Biochemist: A methionine near the end of the target's chain sits amid the binder's loops. The target is the KfrA N-terminal DNA-binding domain-containing protein from Vibrionaceae, and the binder is a nanobody, numbered sequentially.

Target: MASQERTDQLIKLVKKAGSVRKAERIINDFKGVAPTKSSIDRALRGSGTDYSVQCIIDDLTNAIAMTNQD

Starting nanobody: QVQLQESGGGLVQAGGSLRLSCAASGRTFSIDAMGWFRQAPGKEREFVAAILSSTGRAKYVDSVKGRFTISRDNSKNTVYLEMNSLKPEDTAVYYCGAIVDLKPGIHRASNYDYWGQGTQVTVSS

Predicted starting complex, target first:
């Protein structure tokens, strides 16, 4: 199980992206691959390892920051 | 509150190098990204480079890729812009900015909450 701190951080980032589907899309736009919607949903519920959730956090942080959308 | 102070500007010949520094003070733990913008006379402020505090990922405007490098110190409170192969078109006032709550697009000046006073970079032919 991932820590509550990481789970809370991911929840905040998904809110900034707008939705889980948007989070998946912007990660895919950024790096060409993304965790599935179901993987992100499970991570938001506290499932997964600290490592797997941190990977999603880092991917989403980068994707939000690096978007070219205006 | 966050305060930003740029340094390292000056006059340099084309092909030369400069290193700019931006030191952040105040509530620096809240900074999500820091970046460099520049403004030449009669032009709008242009994005140059930015770096994320958490992941260290950097973004550059295409015209400086391969020539400029943004980095930060271990504290993440000071960022640097190493400028190599400088050209006369790089002449501008360079501003440091900070984002305290990450928003989509670190290239957008409107997303920056705090700004420094600027440092002049002049590249002669």

Structural biologist: That is target Met66, at the end of a helix. The nanobody's CDR2 lies against this helix, while CDR3 follows it into the tail and also reaches target Lys16. Every structure and outcome here is computed, and none comes from an assay.

Biochemist: The starting design is our baseline. Is the I106L, R108T mutant predicted to strengthen or weaken binding?

Structural biologist: To weaken it greatly. In CDR3, Ile106 packs against target Ala65 and Met66 and makes a backbone hydrogen bond to Ala65, while Arg108 forms a salt bridge with target Asp70. Threonine cannot supply that charge, but the mutant has no reliable pose, and either change could be responsible.

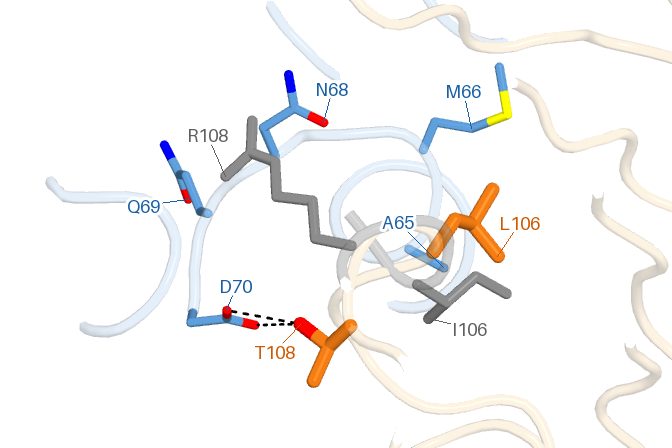
I106L and R108T near target Ala65, Met66 and Asp70, with old side chains gray, new ones orange and target residues blue. The close-ups each come from a single predicted structure, whose polar contacts are dashed; the discussion ignores those that don't recur across predictions.

Biochemist: Suppose I say P104Y would impair recognition of the target. True?

Structural biologist: True, and severely, in the prediction. Pro104 in CDR3 rests on target Ile64. With tyrosine the complex has no dependable arrangement, so I can only infer that the ring is too bulky there.

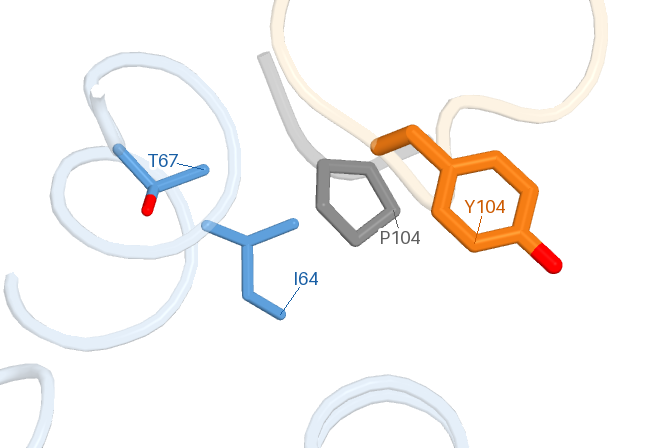
P104Y laid onto the baseline pose, beside target Ile64 and Thr67.

Biochemist: Should L52P with D101E be considered a gain-of-binding mutant?

Structural biologist: No, it is predicted to lose binding heavily. Leu52 in CDR2 covers target Thr61, Asn62, Ala65 and Met66, and Asp101 in CDR3 pairs with target Lys16. Proline could distort CDR2, and glutamate moves the charge outward, but no trustworthy pose emerges to test either idea.

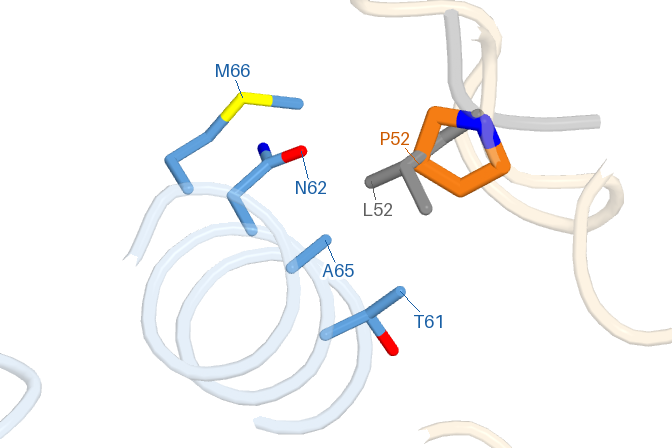
L52P beside target Thr61, Asn62, Ala65 and Met66.

Biochemist: Where does the mutant with T55Y, L102Y and G105L stand relative to the baseline?

Structural biologist: Far behind in predicted binding. Thr55 in CDR2 hydrogen-bonds to target Asn62, while the backbones of Leu102 and Gly105 bond to target Lys16 and Ile64, respectively. Each change adds bulk at a close approach, so crowding is plausible, though the mutant's placement is too uncertain to show it.

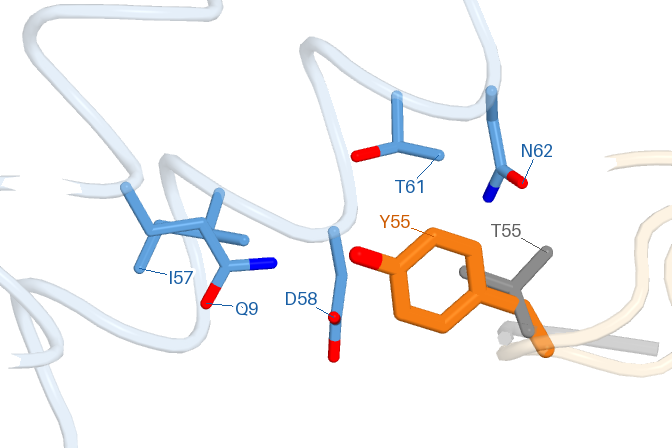
T55Y overlaid on the baseline pose, near target Asp58, Thr61 and Asn62.

Biochemist: How is binding affected by L52M alone?

Structural biologist: Very negatively, by the prediction. Methionine is still hydrophobic, yet no convincing pose replaces leucine's fit over target Thr61, Asn62, Ala65 and Met66. Perhaps this patch needs a compact, branched side chain.

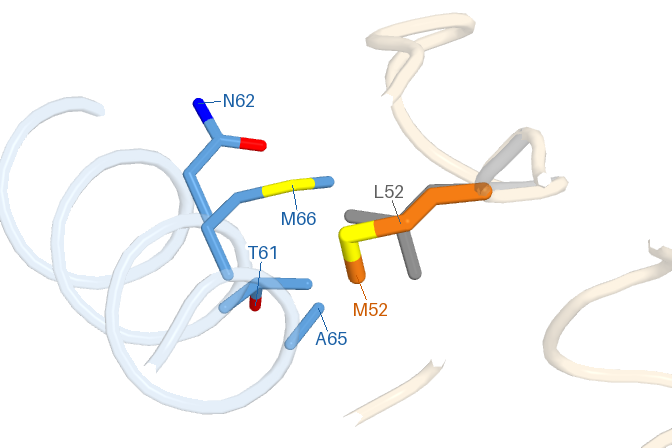
L52M laid onto the baseline pose, facing target Thr61, Asn62, Ala65 and Met66.

Biochemist: Do L52Y, K59I and G105A together strengthen or weaken predicted binding?

Structural biologist: They weaken it sharply. Lys59 in CDR2 hydrogen-bonds to target Asn68 and the Met66 backbone, which isoleucine's side chain cannot do. The other changes enlarge residues lying against the helix. With no credible pose, I cannot apportion the damage.

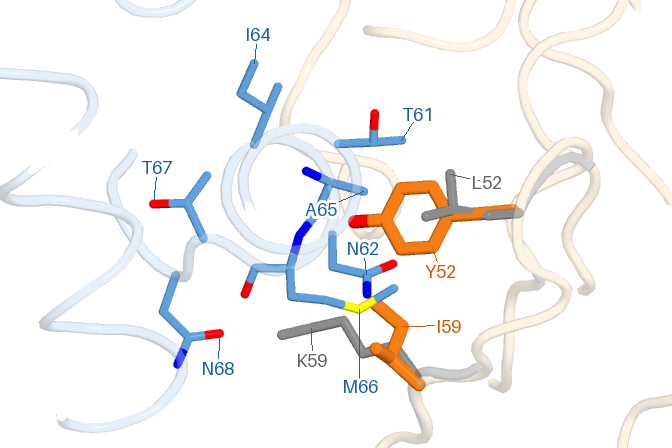
L52Y and K59I overlaid on the baseline pose, near target Asn62, Met66 and Asn68.

Biochemist: P104L would impair recognition. True?

Structural biologist: Not true; recognition is predicted to improve. Leucine keeps proline's contact with target Ile64 and also reaches Thr67, although binder Arg108 loses its hydrogen bond to the target's Gln69 backbone. Leucine probably covers more nonpolar surface without tyrosine's bulk. This mutant becomes the baseline.

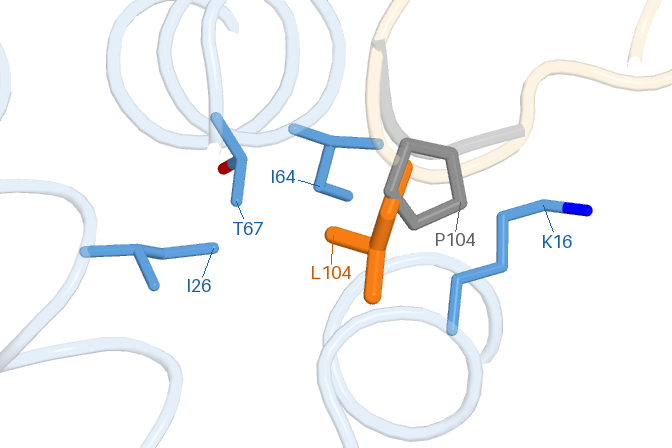
P104L beside target Ile64 and Thr67.

Biochemist: Does H107I count as a gain of binding?

Structural biologist: No, it brings a large predicted loss. In this baseline, His107 of CDR3 only grazes target Thr67 and Asn68. Isoleucine grazes just Asn68, and binder Leu52 picks up contact with target Met66. Such small shifts don't explain the loss.

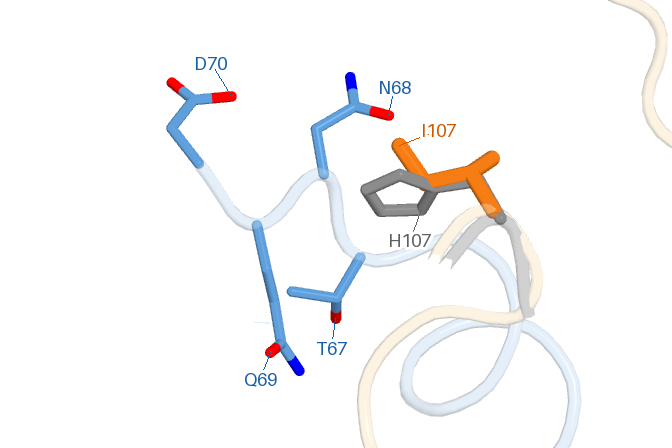
H107I near target Thr67 and Asn68.

Biochemist: Where does R57H with D101R stand against the baseline?

Structural biologist: A long way behind, as modelled. Arg57 in CDR2 lies across target Phe30, Asn62 and Met66, and histidine has less reach. D101R puts a positive charge where the partner of target Lys16 belongs. Repulsion is a reasonable guess, but the pose is unresolved and neither change is isolated.

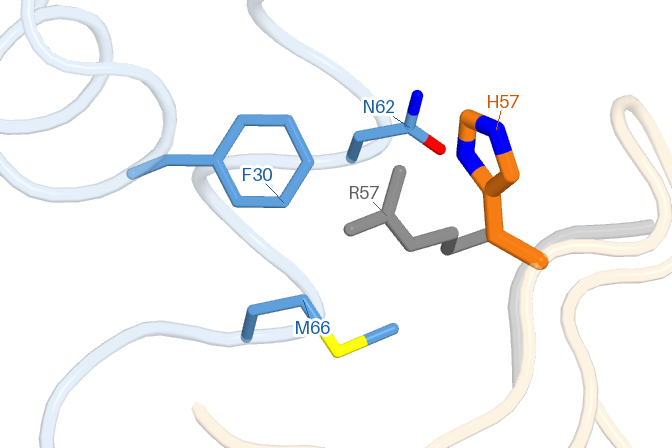
R57H laid onto the baseline pose, near target Phe30, Asn62 and Met66.

Biochemist: How do K103R and L104I affect binding?

Structural biologist: Negatively, in the prediction. Binder position 103 only brushes target Ile64 with either side chain. Ile104 keeps target Thr67 but gives up Ile64, while binder Leu52 gains target Met66. Branching nearer the backbone may suit position 104 less well, though K103R could contribute.

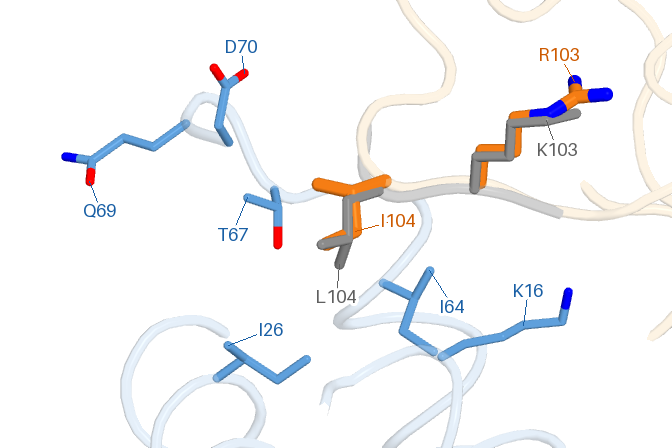
L104I and K103R near target Ile64 and Thr67.

Biochemist: Is R57M with V100T expected to strengthen or weaken binding?

Structural biologist: To strengthen it. Met57 touches the same target residues as arginine: Phe30, Asn62 and Met66. An uncharged chain may suit that largely nonpolar patch, but V100T could matter too, although this CDR3 position makes no lasting target contact. Binder Arg108 regains its bond to target Gln69, and binder Ile106 slips off target Met66. Both changes enter the baseline.

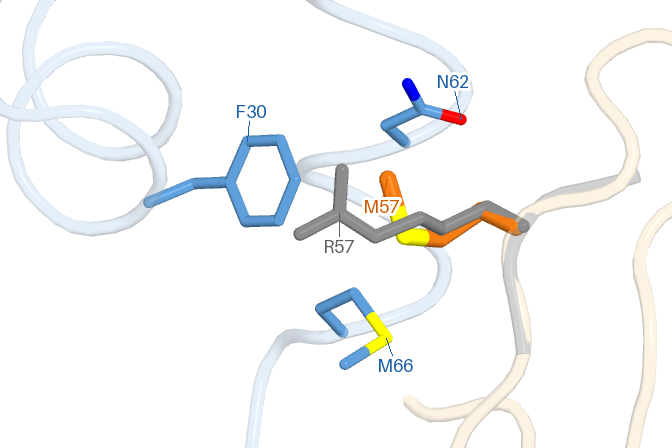
R57M beside target Phe30, Asn62 and Met66.

Biochemist: A58I would impair recognition. True?

Structural biologist: Not true; predicted recognition stays about steady. This CDR2 position scarcely reaches target Met66 as either alanine or isoleucine, so the added bulk apparently finds little to touch. The baseline keeps alanine.

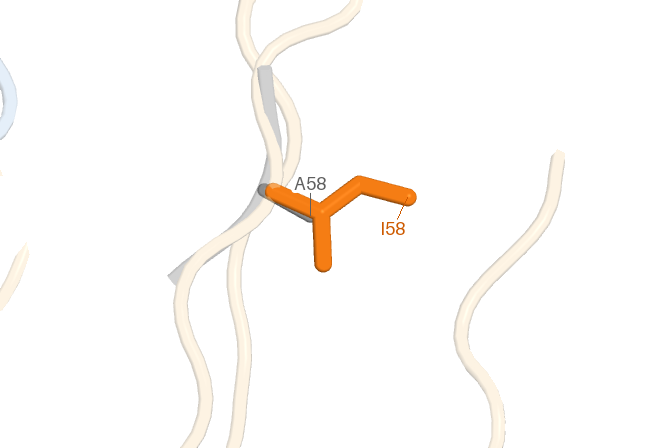
A58I, with no target residue close enough to be drawn.

Biochemist: Should I consider T55N with R108T a gain-of-binding mutant?

Structural biologist: No, predicted binding falls steeply. Thr55 sits against target Asp58 and hydrogen-bonds to Asn62, while Arg108 bonds to the target's Gln69 backbone. The mutant has no well-defined pose. Both mutants containing R108T fare badly, which suggests arginine's reach matters, but each carries another change.

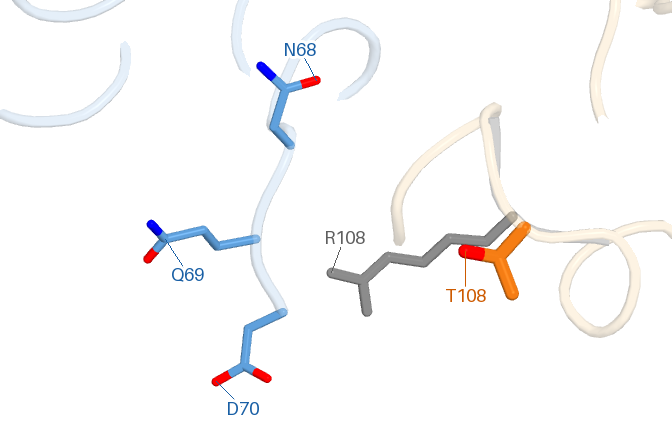
R108T overlaid on the baseline pose, near target Asn68, Gln69 and Asp70.

Biochemist: And where does D101E with L104A stand?

Structural biologist: Far behind the baseline in predicted binding. Glu101 keeps the salt bridge to target Lys16. Ala104, however, only skims target Ile64 and Ala65, where leucine packs against Ile64 and Thr67, and binder Gly105 loses its backbone bond to Ile64. I suspect the smaller side chain loosens the loop, without being able to clear D101E.

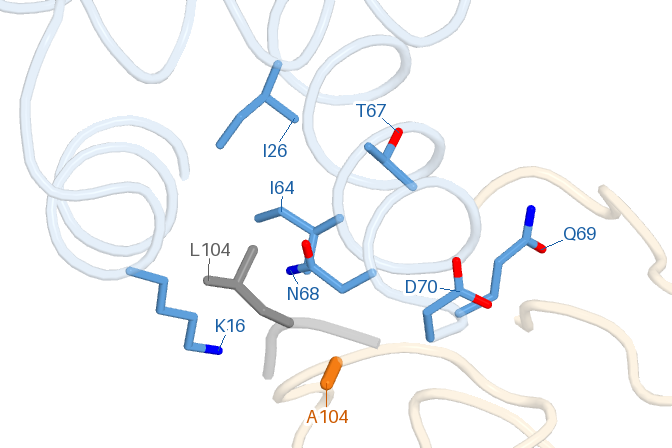
L104A near target Ile64 and Thr67.

Biochemist: How is binding affected by L52I, A58I and A109R?

Structural biologist: Positively, according to the prediction. Ile52 holds target Asn62 and Ala65 but leaves Thr61, which binder Thr55 now contacts. Ile58 remains at the fringe of target Met66, and position 109 in CDR3 has no regular target contact before or after. A58I is about neutral alone, pointing toward the other changes, but the contacts don't settle it. All three join the baseline.

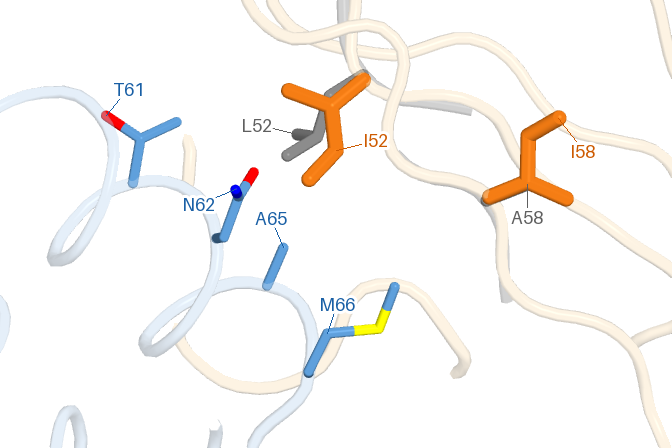
L52I and A58I, with target Thr61, Asn62, Ala65 and Met66.

Biochemist: Are L102S, K103I and I106V together predicted to strengthen or weaken binding?

Structural biologist: To weaken it. Ser102 still hydrogen-bonds to target Lys16, but leucine's packing on target Thr61, Ile64 and Ala65 passes to Ile103. Val106 preserves the contacts with Ala65. Binder Ile52 gains target Met66 and binder His107 gains target Thr67, yet Asp101 loses its salt bridge and Leu104 loses its packing. The loop seems to trade away more than it gains.

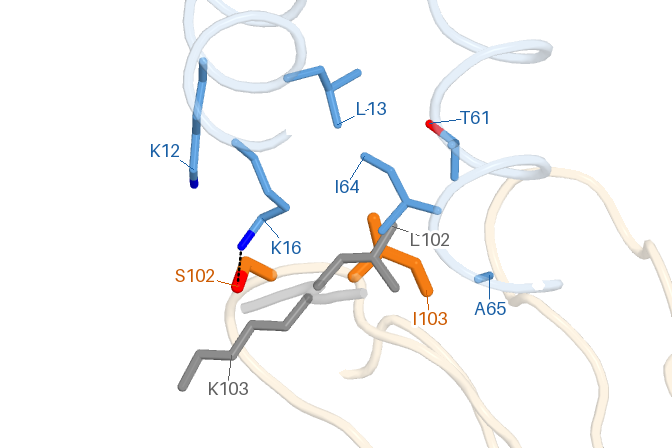
L102S and K103I near target Lys16, Thr61, Ile64 and Ala65.

Biochemist: I58T with K59W would impair recognition. True?

Structural biologist: True, predicted recognition suffers. Thr58 remains marginal to target Met66. Lys59 by now only packs against Met66, whereas tryptophan also spreads over target Thr67 and Asn68. The wider contact doesn't account for the decline, though a large ring may suit that polar tail poorly. The baseline stands.

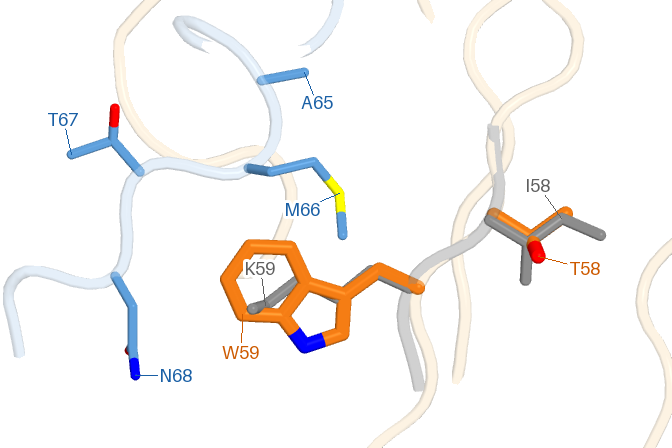
K59W and I58T, with target Met66, Thr67 and Asn68.

Biochemist: Which design comes out best overall?

Structural biologist: The one carrying L52I, R57M, A58I, V100T, P104L and A109R. Its predicted binding is far better than the starting design's, with moderate confidence in the interface.

Final nanobody: QVQLQESGGGLVQAGGSLRLSCAASGRTFSIDAMGWFRQAPGKEREFVAAIISSTGMIKYVDSVKGRFTISRDNSKNTVYLEMNSLKPEDTAVYYCGAITDLKLGIHRRSNYDYWGQGTQVTVSS

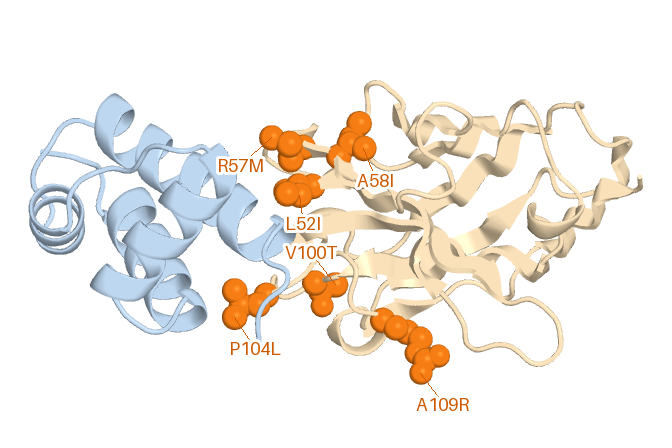
The whole final complex, with the target pale blue, the binder pale orange and side chains that differ from the start as orange spheres.

Biochemist: So what does this target want from a binder?

Structural biologist: The predictions favor compact hydrophobic side chains along its helix, supported by a few polar links. In CDR2, that means isoleucine or leucine at 52 over target Asn62 and Ala65, Thr55 bonding to Asn62, Met57 against target Phe30 and Met66, and Lys59 beside Met66.

In CDR3, they favor Asp101 opposite target Lys16, Leu102 on target Thr61, Ile64 and Ala65, and Leu104 on target Ile64 and Thr67, the clearest single improvement. Gly105 and Ile106 supply backbone bonds to target Ile64 and Ala65, and His107 and Arg108 are worth keeping beside the tail.

They disfavor methionine at 52, tyrosine at 104 and isoleucine at 107, each costly alone. With less certainty, since these come in combinations, avoid shrinking 102 or 104, enlarging 105, reversing the charge at 101 or putting tryptophan at 59.